# Fitting a nanobody to a charged face of a DUF35 protein

A protein surface crowded with charges poses a chemical problem: its polar groups are already well served by water, and a binder must compensate for whatever water it displaces. The site considered here combined a glutamate-rich patch with a more basic, cysteine-containing stretch. It belonged to a DUF35 domain-containing protein from candidate division MSBL1, possibly a single domain of the full protein.

Target sequence: MEGIKCRGCGRLYVPPMMTCISCGSNEFDRVEFEGRGDIVTYTVIHVPPREYKNEAPYTVAIIELEEGAKVTGRVKGDPEKLAIGKSVKLLSEGKYYLFKLITN

Starting nanobody: DVQLVESGGGLVQPGGSLRLSCAYSGSVDGIITEDWYRQAPGKERELVAGILRFKYSGADSTNYADSVKGRFTISRDSAKNTVYLQMNSLKPEDTAVYYCNAVQLIRREQYPYWGQGTQVTVSS

The predicted pose of the binder on its target:
């Protein structure tokens, strides 16, 4: 999973990031993230924007990655199995980030 | 609360080698990255090489600037709390102050730390 690191302070983000919120630098370097994290919050989309109208319903979540950066993505699978704090892993990147629950 | 101390810099001829060390001390739990940066006179600071510690696989993910790939190697000795930068086939354009950097993750917050730097000069 692509991440970025601020040249000014070393803080980590998921791109895009134009300006570091900690030090104000505009310069970043590419790093590789593991693609694992926990659900911070989620919601099920039943009435999507026009560009996604044939994909509803789908779950959108904020994921906190193990590297300490947050990302918005979709979580594959049954919404009834989701909960705040559950662990996910990245399946794919592209138009959006797609995650799935990590089954224990 | 983490202190970083660089050593191993100096003057070397083109084609030579140096090994930089960065010793970590203090409260070192939760360190997730251990990186080397450099800054040449009149230039912006750039990432040279970095280690990101993966939690689930237990592996280290390494990355290098294109300008140093194949010549520089970053490594970590967890027992000594030390990160090394082995620099081979040195060129005059590698002349810079080299800084070590670490990011510590505590309760979802990232805390960066910097060393004071060590000078590397590559001159014929």
């Amino acid at each position: 999973m692509e991440g970025i690191k601020c040249r000014g302070c070393g803080r980590l983000y998921v791109p895009p990031m134009m300006t570091c919120i900690s030090c104000g630098s505009n310069e970043f370097d590419r790093v590789e993230f593991e693609g694992r994290g926990d659900i911070v919050t989620y919601t099920v989309i039943h009435v999507p924007p026009r560009e996604y109208k044939n994909e509803a319903p789908y779950t959108v979540a904020i994921i906190e990655l193990e590297e300490g950066a947050k990302v918005t993505g979709r979580v594959k699978g049954d919404p009834e199995k989701l909960a705040i704090g559950k662990s996910v892993k990245l399946l794919s990147e592209g138009k959006y980030y797609l995650f799935k629950l990590i089954t224990n | 609360d983490v202190q970083l101390v660089e050593s191993g810099g100096g003057l070397v001829q083109p084609g030579g080698s140096l090994r930089l060390s960065c010793a970590y001390s203090g409260s070192v739990d939760g360190i997730i990255t251990e990186d080397w940066y450099r800054q040449a006179p009149g230039k912006e600071r750039e990432l040279v090489a970095g280690i990101l510690r993966f939690k689930y696989s237990g592996a280290d993910s390494t990355n290098y600037a294109d300008s140093v790939k194949g010549r520089f190697t970053i490594s970590r000795d967890s027992a000594k709390n030390t990160v090394y930068l082995q620099m081979n086939s040195l060129k005059p354009e590698d002349t810079a102050v080299y800084y070590c950097n670490a990011v510590q993750l505590i309760r979802r917050e990232q805390y960066p730390y910097w060393g004071q730097g060590t000078q590397v000069t590559v001159s014929s």

All structures and binding effects were computed from modelled interfaces, and none was measured. Residues are numbered sequentially along each chain, without an antibody numbering scheme. Substitutions always refer to the binder, and each candidate was built on and compared with the template, the best design up to that point.

In the starting model, the binder's CDR2 lay along target E32 to E34, CDR1 reached target K5, L12 and E67, and CDR3 spanned from target G10 to E64.

## 1. Y56N+S57H

Y56N+S57H was a predicted loss for binding. In CDR2, both original residues had made backbone hydrogen bonds to target E34, and Y56 had also packed against target E34, R36 and E66, hydrogen-bonding to the last. The candidate could not be placed reliably. Losing the ring's broad surface may have mattered, but neither substitution was isolated.

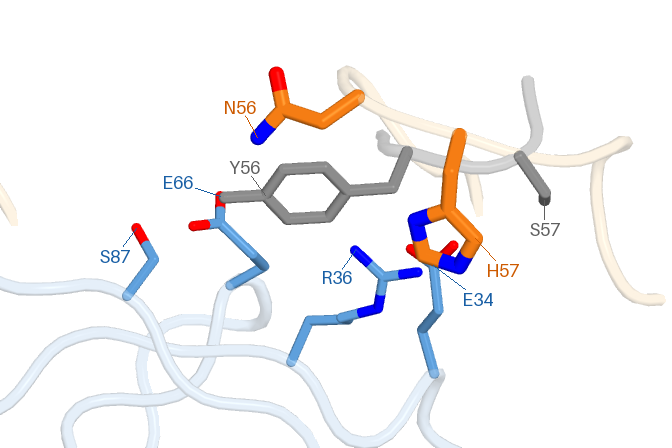
Y56N+S57H laid onto the template's pose near target E34, R36 and E66, with old side chains gray, new ones orange and target residues blue. The close-ups each come from a single predicted structure, whose polar contacts are dashed; the text goes by what most predictions agree on, which may be fewer bonds.

## 2. F54I

With F54I, engagement with the target was expected to be impaired. The CDR2 phenylalanine had rested on target E32, F33 and E34, whereas isoleucine gave no dependable model. A side chain branched so close to the backbone may have suited this loop poorly.

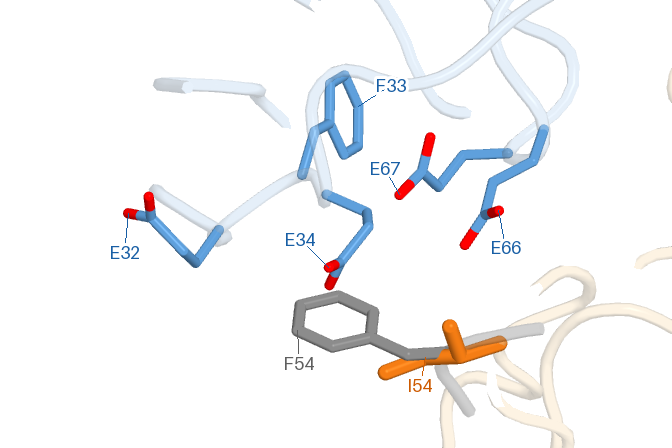
F54I beside target E32, F33 and E34.

## 3. R108K

R108K was predicted to be beneficial for binding and entered the template. In CDR3, arginine had formed a salt bridge with target E64. Lysine still packed against E64 but paired with target D38, while binder Q110 lost a hydrogen bond to the target G68 backbone. Both side chains are positive, so the advantage probably lay in how the slimmer lysine fitted among the carboxylates.

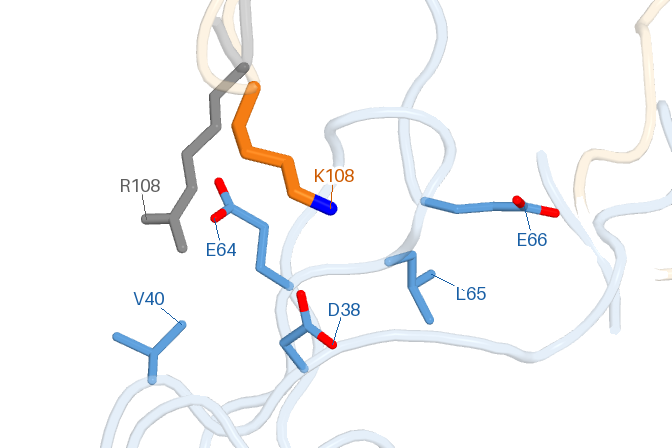
R108K near target D38 and E64.

## 4. S57T+K108R+Q110P

S57T+K108R+Q110P was a large predicted loss, and its binding geometry was uncertain. Binder S57 had hydrogen-bonded to target E34, K108 had paired with target D38, and Q110 had bonded to the backbone of target L12 and E67. Proline cannot supply glutamine's hydrogen bonds and constrains the loop, making it a plausible but unproven cause.

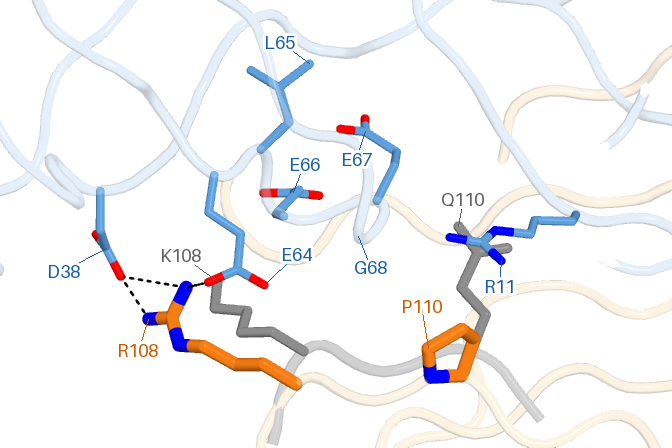
Q110P and K108R near target R11, D38, E64 and E67.

## 5. D35P

D35P was expected to impair engagement. The CDR1 aspartate had formed a salt bridge with target K5, against which proline could only pack. Binder N101 picked up a hydrogen bond to that lysine, but a neutral partner apparently did not replace the charge pair. Binder Y37 also lost its bond to the target C6 backbone.

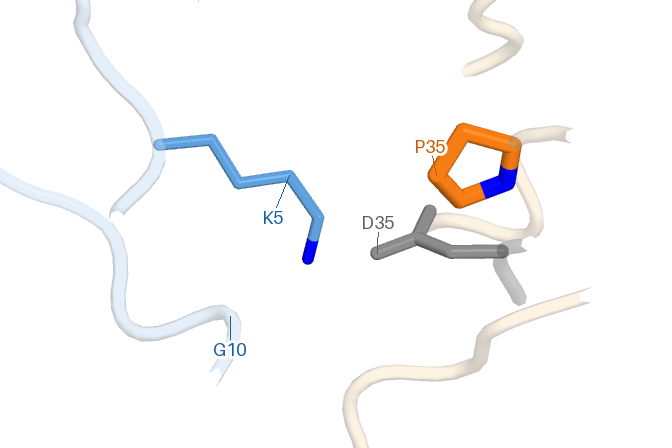
D35P beside target K5 and G10.

## 6. P112I

P112I was computed to be beneficial for binding and was carried forward. The CDR3 proline had only grazed target C9, whereas isoleucine packed against both C9 and target R11. Arginine has a hydrocarbon stem beneath its charge, so a nonpolar neighbour can suit it. Binder K108 also gained a salt bridge with target E64.

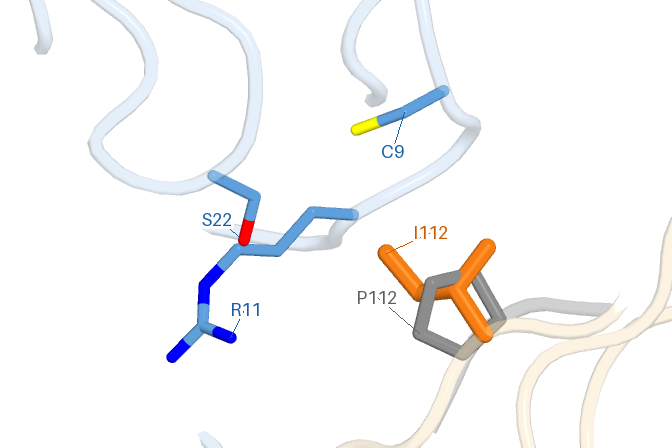
P112I beside target C9 and R11.

## 7. F54W+K55S+Q110E

F54W+K55S+Q110E was a substantial predicted loss, with no trustworthy placement on the target. It enlarged the ring lying on target E32 to E34, removed the charge that paired with target E66, and put an acid where glutamine had bonded to the target L12 backbone. Any of these could have contributed.

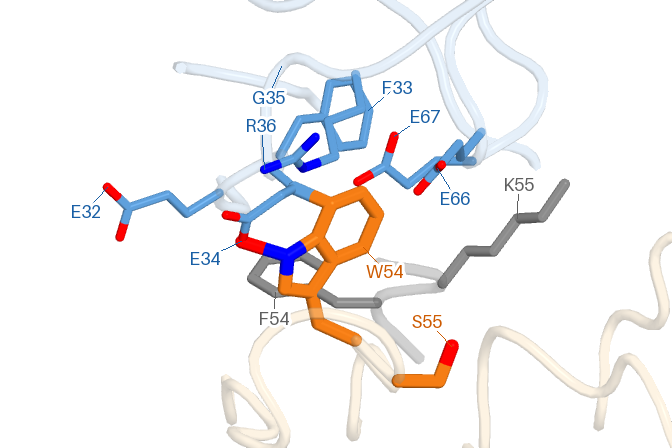
F54W and K55S near target E32, F33, E34 and E66.

## 8. I32Y+F54L

I32Y+F54L was expected to enhance engagement, and both substitutions joined the template. In CDR1, isoleucine had simply packed against target E67. Tyrosine also reached target L12 and hydrogen-bonded to target E67 and the target E32 backbone. Binder L54 kept contact with target E32 and E34 but not F33, while binder T33 and N101 gained bonds to target K5. Tyrosine's combination of ring and hydroxyl seemed suited to this mixed surface, although the pair was tested together.

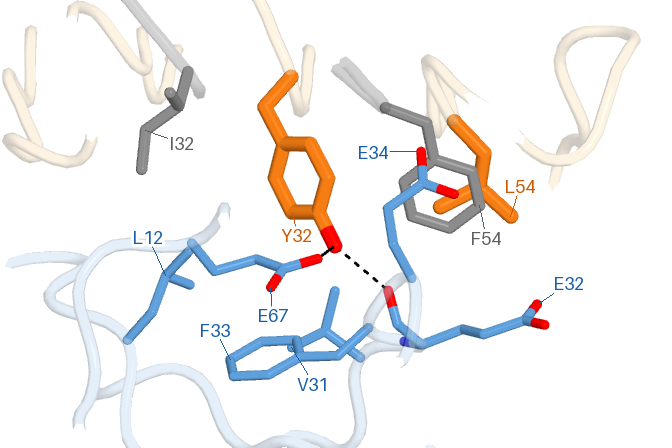
I32Y+F54L among target L12, E32, F33, E34 and E67.

## 9. T33N+L105I+Q110E

T33N+L105I+Q110E was predicted to be strongly detrimental, and no convincing complex emerged. Binder T33 had bonded to target K5, L105 had rested on target E67, and Q110 had bonded to the backbone of target L12 and E67. Glutamate lacks glutamine's donor group and might be repelled by E67, though its effect was not separated from the others.

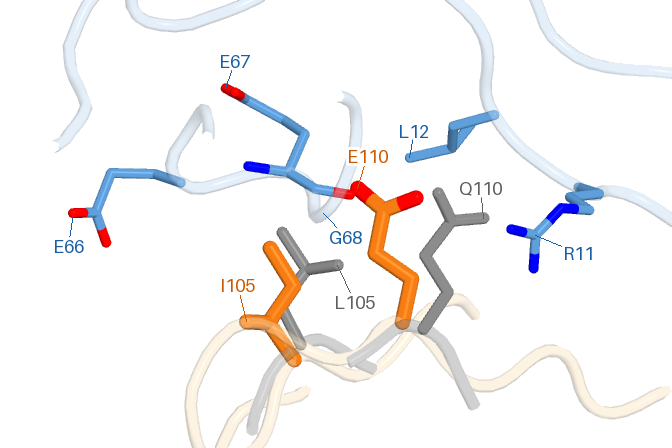
Q110E and L105I laid onto the template's pose near target L12, E67 and G68.

## 10. Y32L

Y32L was a large predicted loss for binding. Leucine preserved the packing against target L12 and E67 but gave up both hydrogen bonds, to target E67 and the target E32 backbone. Binder L52 and L54 also lost contact with target E32. Hydrophobic contact alone therefore appeared insufficient at binder position 32.

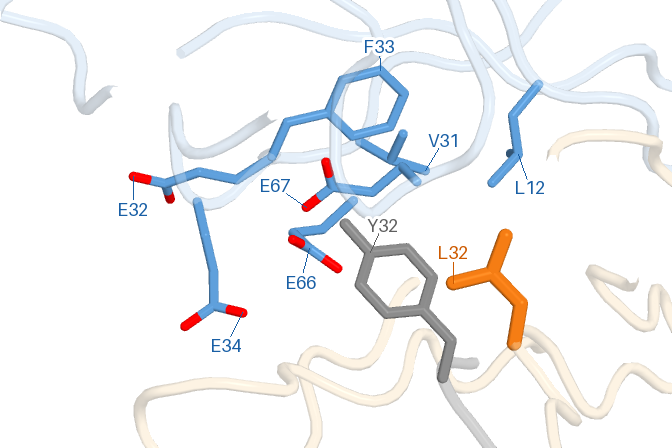
Y32L near target L12, E32 and E67.

## 11. N101E

With N101E, engagement was expected to be severely impaired. The CDR3 asparagine had hydrogen-bonded to target K5. Glutamate might seem a natural partner for lysine, yet it formed no salt bridge and only brushed target C9 and G10. The longer side chain may have left an unpaired charge at the interface.

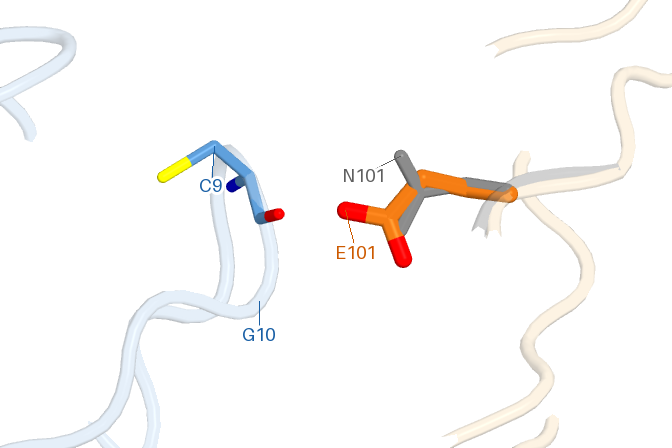
N101E near target C9 and G10, with the old binder laid onto the new pose.

## 12. L105F

L105F was predicted to be highly detrimental. Leucine had packed against target E67, whereas phenylalanine lay against target E66 and G68. Elsewhere, binder S57 lost a hydrogen bond to target E34 and binder V103 lost contact with target L12. The larger ring may have disturbed the seating of the whole binder.

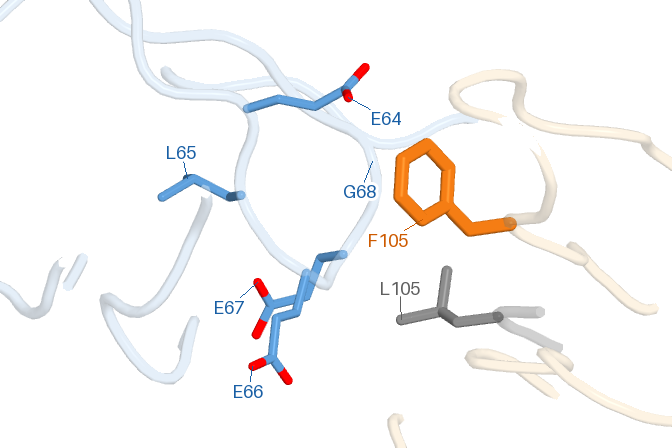
L105F beside target E66, E67 and G68.

## 13. Y32D+D35S+L105F

Y32D+D35S+L105F was a major predicted loss and left the binder's position unresolved. It replaced the tyrosine bonded to target E32 and E67 with an acid, removed the salt bridge to target K5, and repeated a phenylalanine already disfavored alone. Charge repulsion at binder position 32 was plausible, but the individual costs were unknown.

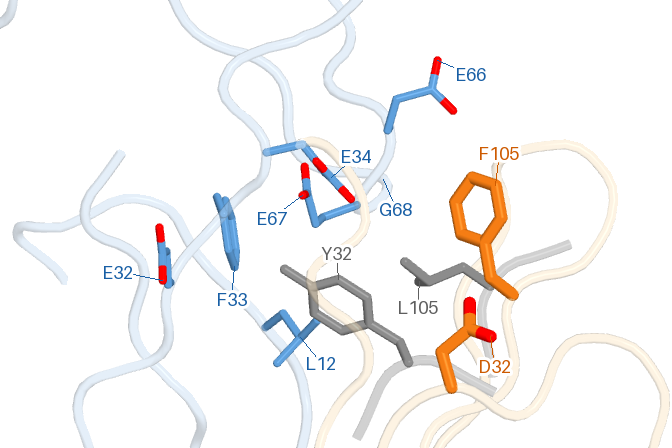
Y32D and L105F laid onto the template's pose near target L12, E32 and E67.

## 14. S57L

S57L was expected to impair engagement sharply. Leucine kept the backbone hydrogen bond to target E34 but lost serine's additional bond to that residue. A new contact between binder L52 and target V31 did not compensate. A small hydroxyl probably suited the neighbouring carboxylate better than a bulky hydrocarbon.

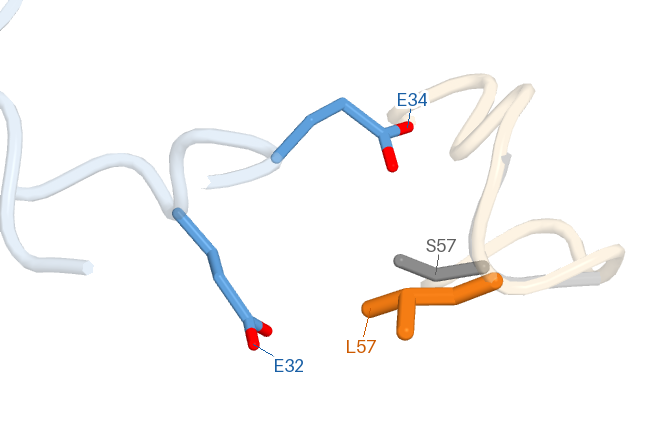
S57L near target E32 and E34.

## 15. S57R+I112E

S57R+I112E was computed to be strongly detrimental, with no reliable docked arrangement. The charges looked complementary, since binder S57 had bonded to target E34 and I112 had packed against target G10 and R11. However, the pair sacrificed both a short hydrogen-bonding side chain and nonpolar packing, which nearby opposite charges apparently could not repay.

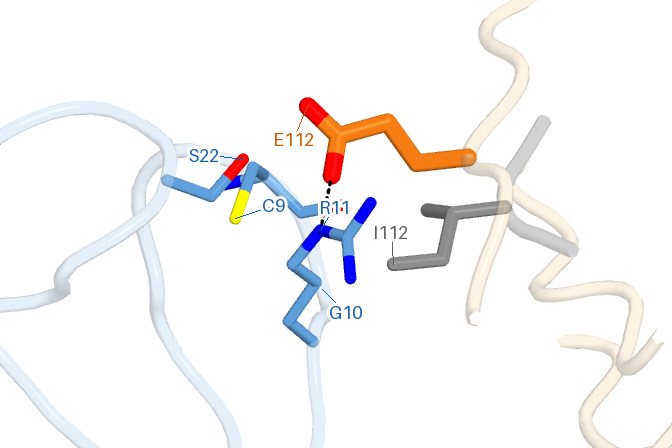
I112E near target C9, G10 and R11.

## 16. Y32I+Y56H

Y32I+Y56H was a predicted loss for binding. Isoleucine retained only the packing against target E67, losing tyrosine's hydrogen bonds and its contact with target L12. Histidine kept the backbone bond to target E34 and packed against E34 and target R36, but traded packing on target E66 for a hydrogen bond. The contacts pointed more toward binder position 32, without proving it responsible.

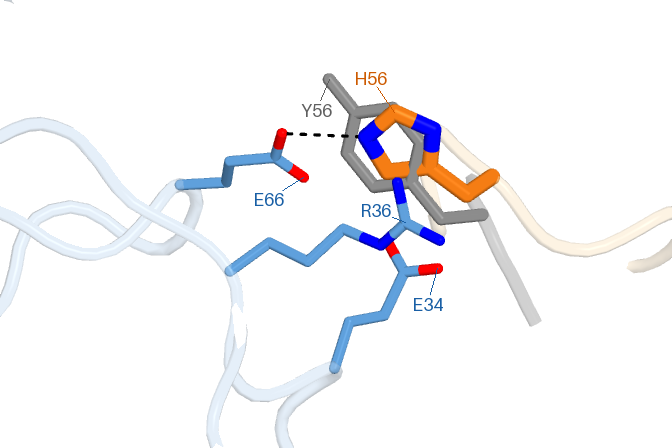
Y56H beside target E34, R36 and E66.

## 17. T33S+L105I+E109R

T33S+L105I+E109R was expected to enhance engagement, and all three substitutions entered the template. Serine kept the bond to target K5, isoleucine kept the packing on target E67, and binder position 109 made no persistent contact before or after. Binder Y32 gained target F33 but lost its hydrogen bond to target E67, while binder K55 replaced K108 as the salt-bridge partner of target E66. These exchanges did not clearly explain the gain. Reversing a charge near an acidic surface may have helped at a distance.

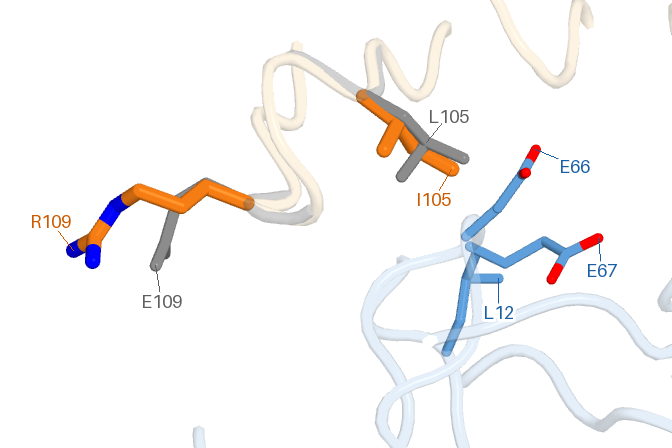
L105I and E109R near target L12, E66 and E67.

## 18. Y32I

Y32I was predicted to be strongly detrimental. Isoleucine packed against target L12 and E67 but lost target F33 and the hydrogen bond to the target E32 backbone. Binder N101 also shifted from target K5 to the target C9 backbone. This isolated reversion supported the inference that tyrosine's reach and hydrogen bonding both mattered.

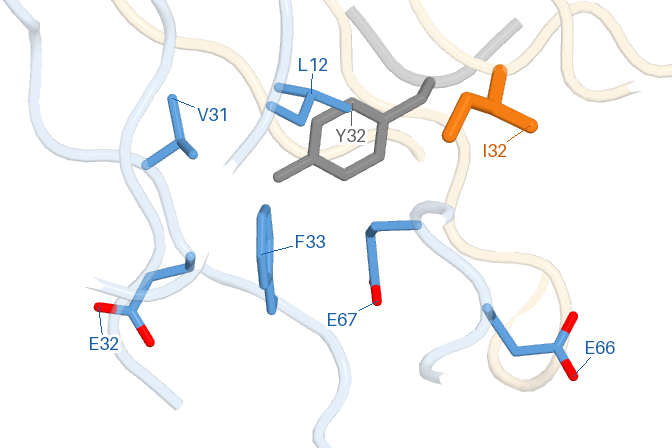
Y32I among target L12, E32, F33 and E67.

## 19. L52I

L52I was predicted to be roughly binding-neutral and was not retained. In CDR2, leucine had packed against target V31 and E32, whereas isoleucine touched only V31. Binder L54 took up contact with target E32, and binder K108 paired with target E66 as binder K55 and Y56 lost their bonds to it. These exchanges seemed to balance.

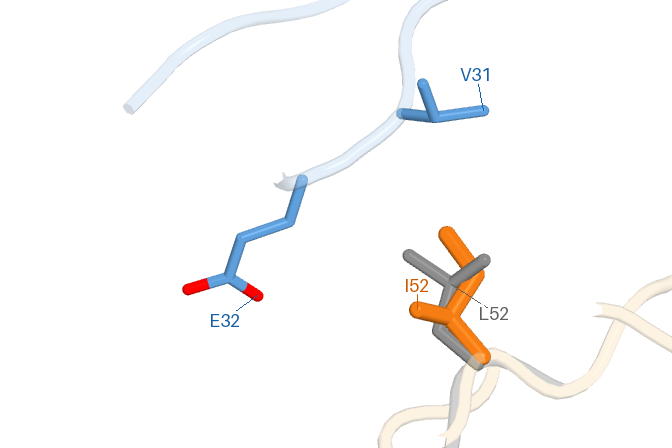
L52I beside target V31 and E32.

## What this target wants from a binder

The best design was candidate 17, carrying I32Y+T33S+F54L+L105I+R108K+E109R+P112I. Its interface was modelled with confidence, and its predicted binding was far better than that of the starting nanobody.

Final sequence: DVQLVESGGGLVQPGGSLRLSCAYSGSVDGIYSEDWYRQAPGKERELVAGILRLKYSGADSTNYADSVKGRFTISRDSAKNTVYLQMNSLKPEDTAVYYCNAVQIIRKRQYIYWGQGTQVTVSS

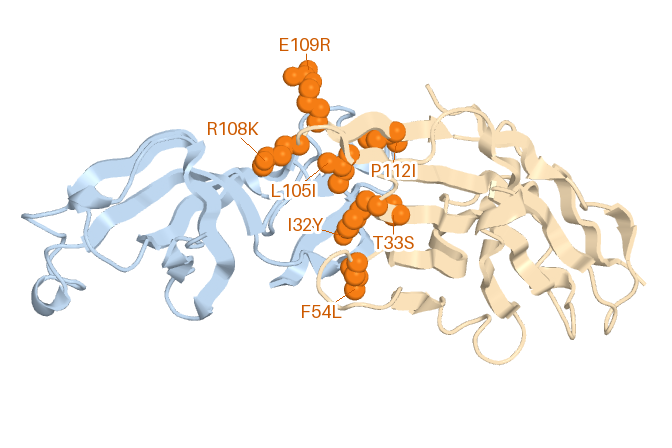
The final complex, with the target pale blue, the binder pale orange and side chains that differ from the start shown as orange spheres.

The predictions favored tyrosine at binder position 32, where it could cover target L12, F33 and E67 and bond to the target E32 backbone. Around target K5, they favored one acid, binder D35, supported by the neutral polar side chains of S33 and N101.

Along the acidic patch, the favored design used the backbone of binder residues 55 to 57 to hold target E34, reinforced by the small hydroxyl of S57. Binder Y56 covered target R36, while binder K55 and K108 paired with target E66 and D38. Binder Q110 bonded to the target backbone. Support for K55, Y56 and Q110 was less direct, since they were changed only in combinations.

For packing, the predictions favored moderate aliphatic side chains: isoleucine at binder position 112 against target C9 to R11, and leucine or isoleucine at positions 52 and 105. Leucine was accommodated at position 54 alongside Y32, whereas isoleucine there was disfavored in the starting design.

The substitutions to avoid, according to the predictions, were aliphatic residues at binder position 32, proline at 35, leucine at 57, glutamate at 101 and phenylalanine at 105. An opposite charge nearby was not enough to justify replacing a well-placed hydrogen bond or packing contact.